# A minibinder against a UbiD family decarboxylase

The starting design is a 67-residue minibinder that lays its third strand alongside a strand of the target, the UbiD family decarboxylase from Phascolarctobacterium faecium. Its first helix rests on a target helix and the loop that follows, while its second strand reaches other loops nearby. All structures and binding effects here are predictions from scoring modelled interfaces, and none is measured.

Target sequence: MYAVIAMKQRYANEARHVILSAMSSNVRPKWIVVVDPDINVHDSAEVEWALSFRVDPGRDVILVNNVPSAPLDPSSHGDSLQEKTNSTIGIDATMPFGKLYATVAEVAGWEDYSFPEISSER

Starting binder: SPDLEELLRAALELVRSIRRAIPDAEILAVEMNDDDDDGPTAYVEARRKDDDDDDEIDVEVRAERRR

Each design is made from the best design so far and compared with it. Replacement positions always belong to the binder.

## The paired strand and the helix

The first replacement is D to N at position 58, whose backbone hydrogen-bonds to that of target A6. Predicted binding is unchanged, and D stays. N makes the same bond, which does not need a charged side chain.

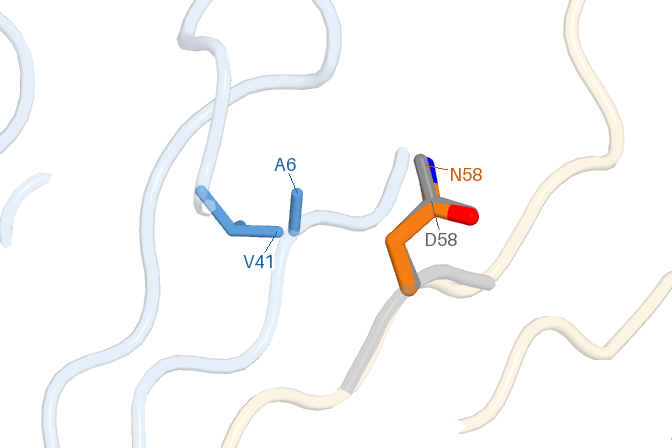
D to N at position 58 beside target A6 and V41, with the old side chain gray, the new one orange and target residues blue. Throughout, dashed lines are the polar contacts of just the one model drawn; the text goes by what most predictions agree on, which may be fewer bonds.

Next come R to E at position 20 and E to D at position 60. Binder R20 hydrogen-bonds to target S24, while binder E60 pairs with the target backbone at V4, touches V41 and hydrogen-bonds to H42. The design ranks worse and is dropped. It has no reliable pose, so the cause could be the charge reversal, the shorter reach of D, or both.

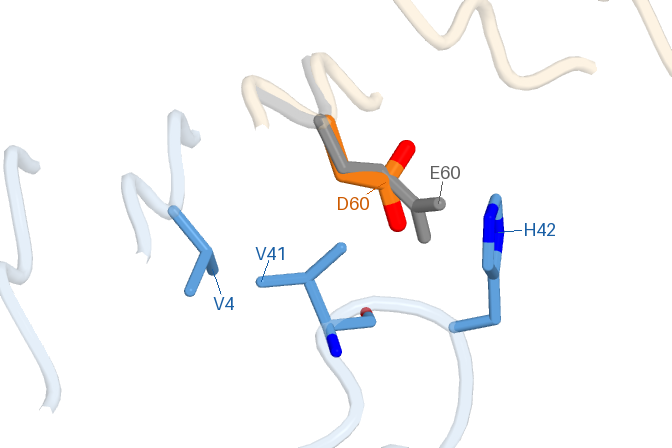
E to D at position 60, with target V4, V41 and H42.

On the helix, I to M at position 18 is paired with A to F at position 21. The isoleucine sits against target I5 and V18, the alanine against target H17 and V18. This scores far below the start, and the binder cannot be placed with confidence. F may be too large for the space A occupies, though losing the branched shape of I could also matter.

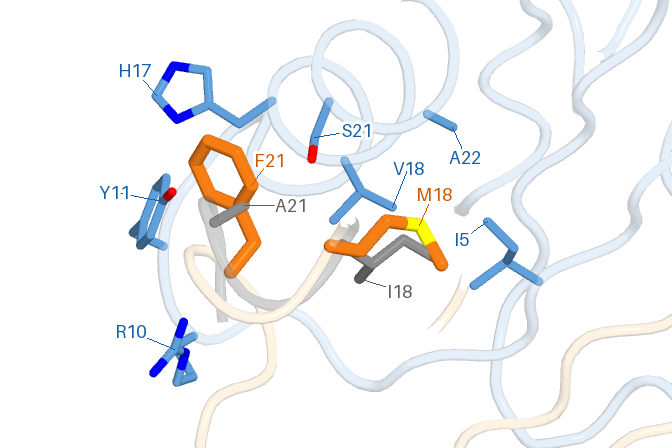
I to M at position 18 and A to F at position 21, with nearby target residues including I5, H17 and V18.

## The second strand

One design combines Y to L at position 43 with R to Y at position 48. Binder Y43 rests on target V41 and H42. Binder R48 forms a salt bridge with target E14, hydrogen-bonds to the backbone of target K8, and lies against target R10 despite their like charges. Predicted binding is greatly reduced. No dependable pose emerges, and the loss cannot be divided between the two replacements.

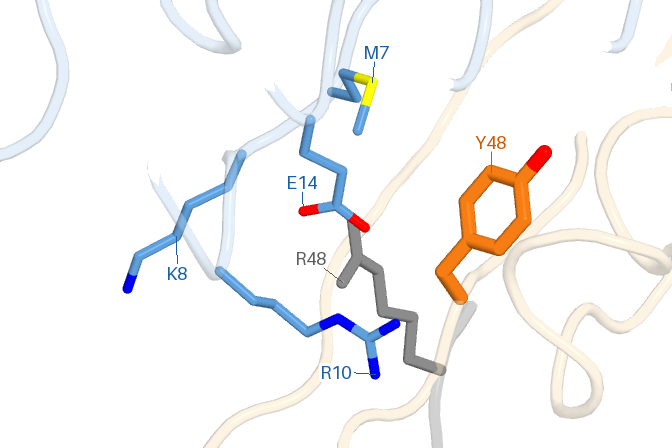
R to Y at position 48, with target M7, K8, R10 and E14.

Another takes L to A at position 14, which touches target A22, together with R to F at position 48, the partner of target E14. It ranks far worse, and its placement is uncertain. A offers less nonpolar surface and F cannot form a salt bridge, so both may contribute.

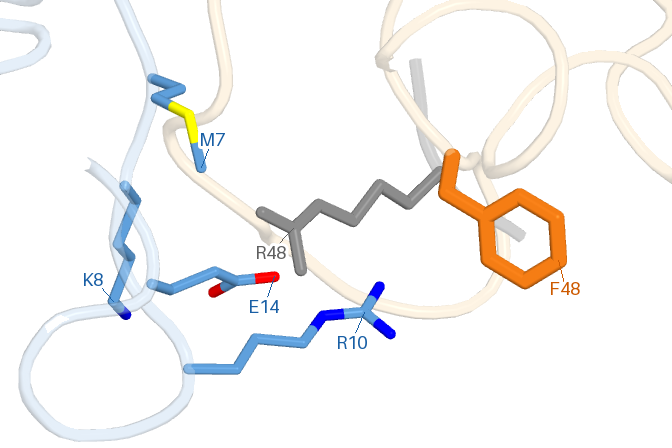
R to F at position 48, laid onto the earlier pose beside target M7, K8, R10 and E14.

R to V at position 48 then changes only the residue that contacts target K8, R10 and E14. The result falls far below the start, again without a trustworthy pose. Replacing this arginine is therefore enough for a large predicted loss. Y, F and V all lack its positive charge and flexible reach, which probably let it join a carboxylate and a backbone carbonyl at once.

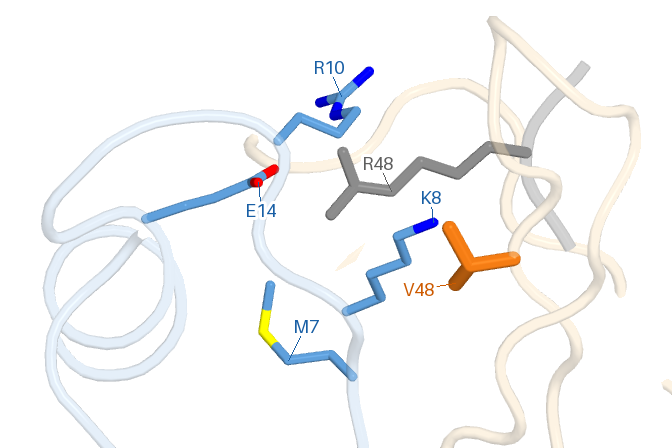
R to V at position 48, with target M7, K8, R10 and E14.

## Side chains along the third strand and helix

Still on the starting design, the next replacement is E to L at position 60, where glutamate pairs with the target backbone at V4, touches V41 and hydrogen-bonds to H42. It ranks far better and becomes the best design so far. L keeps the backbone bond and packs against both target V41 and H42, and binder D55 gains contact with target K8. The patch seems to prefer nonpolar cover, perhaps because partly burying a carboxylate costs more than its hydrogen bond returns.

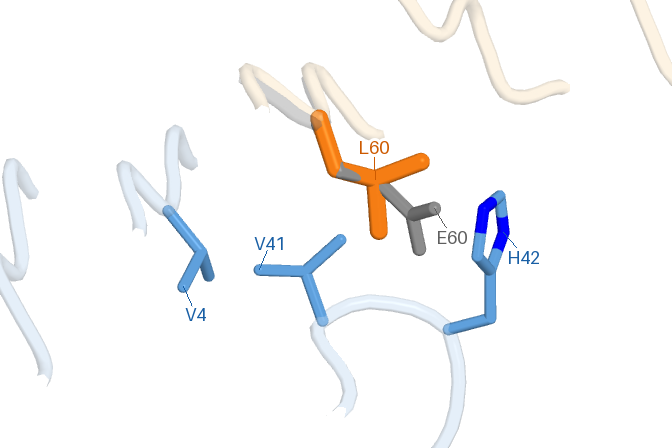
E to L at position 60, with target V4, V41 and H42.

With binder L60 carried forward, E to D at position 13 joins A to K at position 21. The glutamate touches target V27, and the alanine target H17 and V18. Predicted binding is reduced, so neither is kept. D now meets target N26 and K meets target S21. Binder I22 loses target M7, although binder D55 gains a salt bridge with target K8. Both designs that enlarge position 21 lose ground, suggesting limited room, but neither isolates it.

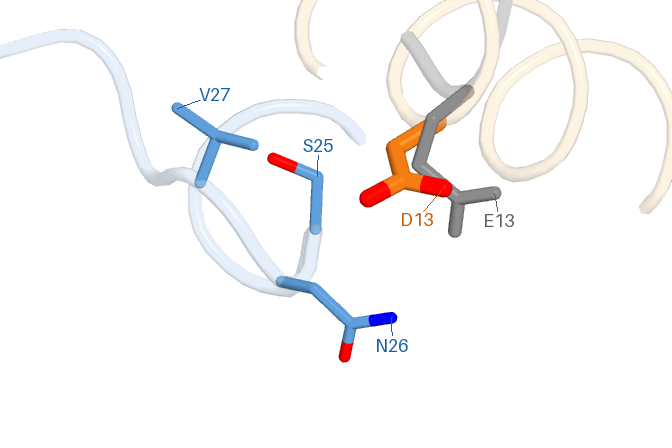
E to D at position 13, with target S25, N26 and V27.

Back on the strand, I to K at position 57 comes with D to E at position 58. The isoleucine lies on target M7, while the aspartate pairs with target A6 and now also touches target V41. This design scores far below the best design so far, with no convincing docked arrangement. A charge against nonpolar M7 is a plausible cause, though the longer acid may share the blame.

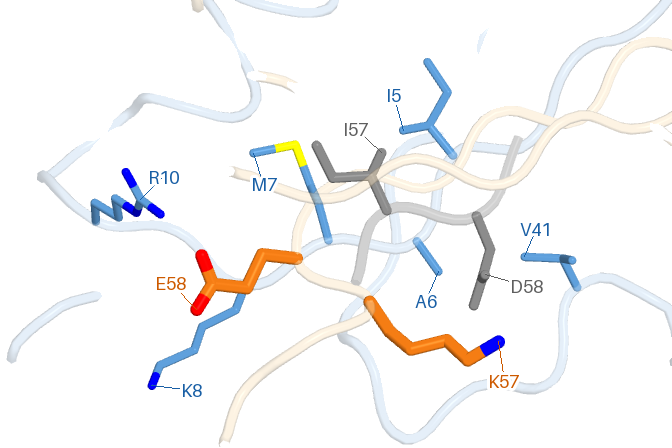
I to K at position 57 and D to E at position 58, laid onto the earlier pose near target A6, M7 and V41.

## Around the rim

D to N at position 38 alters a loop residue with no lasting target contact. The design ranks about the same and is not adopted. N makes no steady contact either, so this charge is probably too remote to matter.

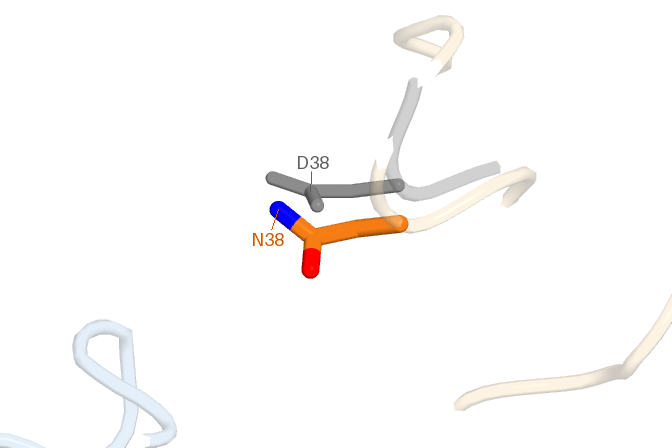
D to N at position 38, with no target residue near enough to draw.

The next pair is E to K at position 13, beside target V27, and L to T at position 14, against target A22 and P29. Predicted binding is essentially unchanged, and the original residues stay. K still meets V27, T only grazes target I5, A22 and P29, and binder V61 picks up target A3. That added contact might offset the looser helix packing.

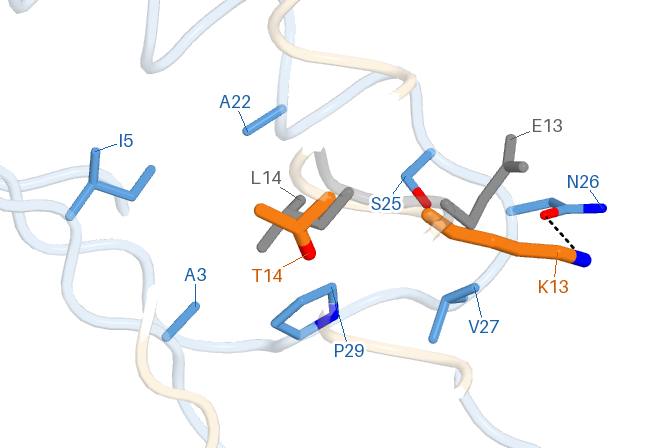
E to K at position 13 and L to T at position 14, with target residues including A22, V27 and P29.

R to A at position 20 replaces the side chain that hydrogen-bonds to target S24. It scores level with the best design so far, which keeps R. Alanine merely brushes target H17 and S21, so the hydrogen bond appears to be worth little, as is common where water competes for the same groups.

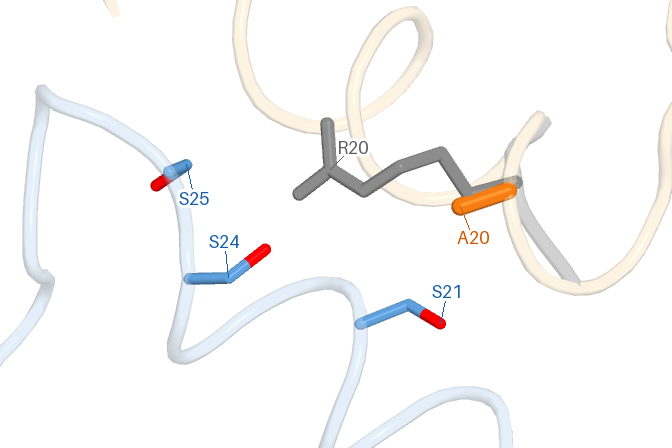
R to A at position 20, with target S21, S24 and S25.

With R to K at position 62, the old residue pairs with the backbone of target Y2 and packs against that residue. The ranking hardly moves, and R stays. K preserves both interactions, presumably because another long, positive side chain serves equally well.

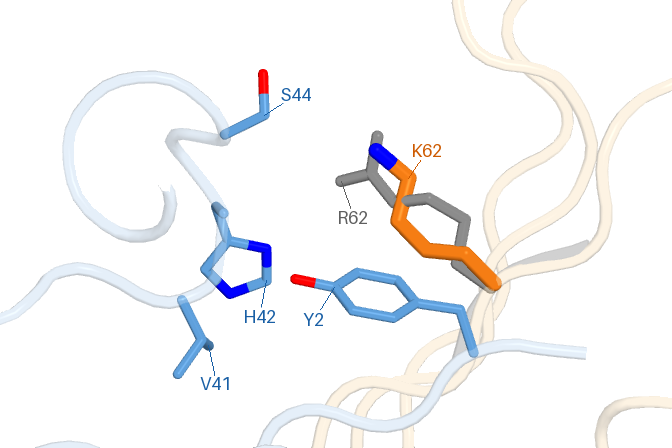
R to K at position 62, with target Y2, V41, H42 and S44.

E to R at position 13, next to target V27, is combined with D to N at position 55, which touches target K8 and forms a salt bridge with target R10. Predicted binding is unchanged, and neither is carried forward. R keeps the V27 contact, N has no steady partner, and binder D54 now touches K8. Since E, K and R all reach V27, length may matter more than charge at position 13.

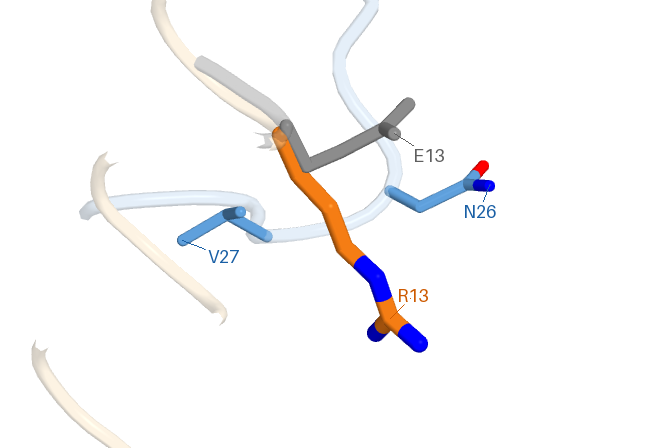
E to R at position 13, with target N26 and V27.

Y to D at position 43, on target V41 and H42, is tried with R to K at position 62, on target Y2. The pair ranks worse and is set aside. D touches and hydrogen-bonds to H42 but loses V41, while K keeps the Y2 contacts. Because the lysine alone is neutral, the likely cause is trading the tyrosine ring for a small charged group.

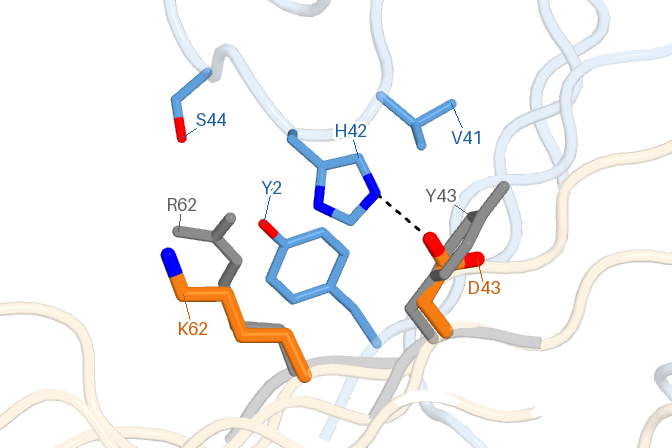
Y to D at position 43 and R to K at position 62, with target Y2, V41, H42 and S44.

## Flanking positions and loops

A to K at position 10 arrives with D to V at position 55. The alanine touches target M1 and V27, and the aspartate contacts target K8 and pairs with the charge of target R10. Predicted binding is improved, making this the best design so far. K retains M1 and V27, V only skims K8, and binder D50 gains a salt bridge with K8. The longer lysine may pack more fully, or the acidic loop may settle more favorably, but neither replacement can be credited alone.

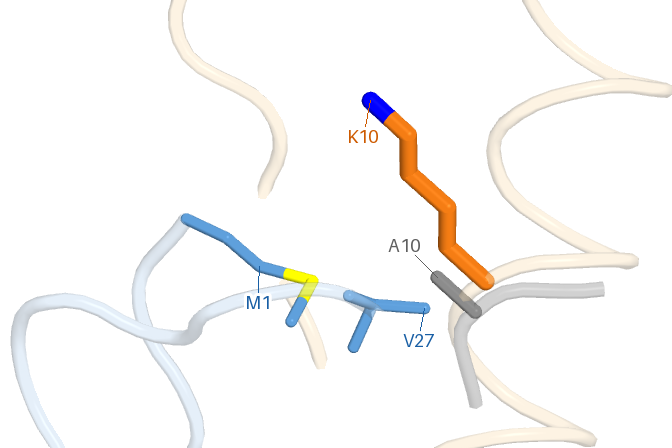
A to K at position 10, with target M1 and V27.

On that background come D to G at position 52 and R to Q at position 66, both loop residues without a consistent target partner. The design scores above its parent, and both are kept. Q hydrogen-bonds to the backbone of target L72, while G still has no steady contact. Binder I18 gains packing with target A22, and binder D50 with target R10. The new bond could help, as could glycine's freedom to turn.

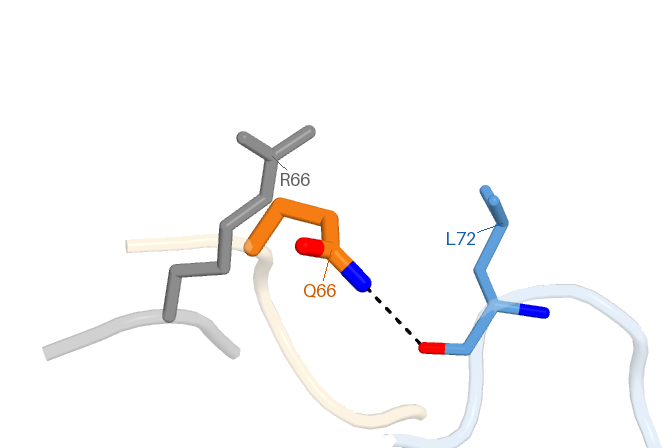
R to Q at position 66, with target L72.

D to G at position 51 changes another loop residue lacking a stable target contact. It ranks about the same and is not retained. G finds no partner, and binder Q66 loses its bond to target L72, which cautions against crediting that bond for the previous gain.

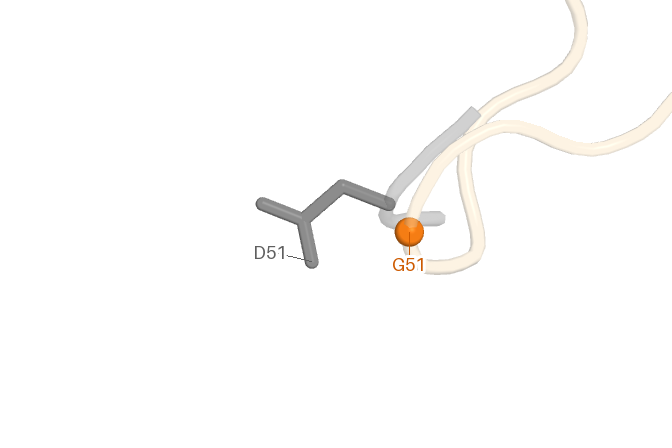
D to G at position 51, with no target residue close enough to show.

## The whole interface

The best design overall ranks far better than the start and has a confidently predicted interface. It carries A to K at position 10, D to G at position 52, D to V at position 55, E to L at position 60 and R to Q at position 66.

Final binder: SPDLEELLRKALELVRSIRRAIPDAEILAVEMNDDDDDGPTAYVEARRKDDGDDVEIDVLVRAERQR

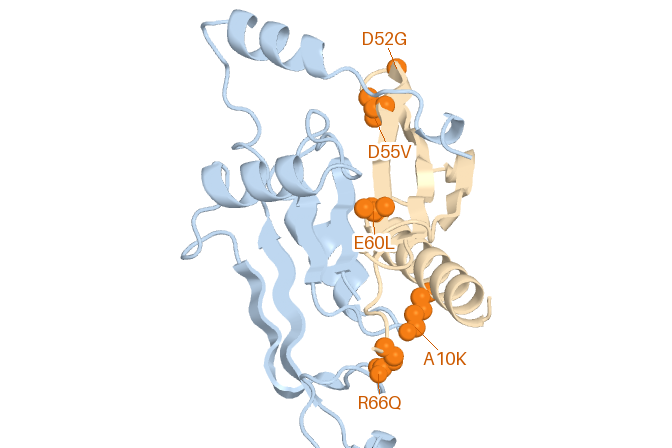
The final complex, with the target pale blue, the binder pale orange and side chains that differ from the start as orange spheres.

The predictions favor a binder whose positions 58, 60 and 62 pair backbone to backbone with target A6, V4 and Y2. The clearest side-chain preferences are leucine at position 60, covering target V41 and H42, and arginine at position 48, linking target E14 to the backbone of target K8. Tyrosine at position 43 also looks useful on the V41 patch. With less certainty, since they change only in pairs, the predictions favor isoleucine at positions 18 and 57 and a small residue at position 21.

There is more freedom at positions 20, 38 and 51, and among long side chains at positions 13 and 62. The replacements at positions 10 and 55, and at 52 and 66, are supported only as pairs. For predicted binding, avoid an aromatic or aliphatic residue at position 48 and acids at positions 43 or 60, and be wary of bulk at position 21 or charge at position 57.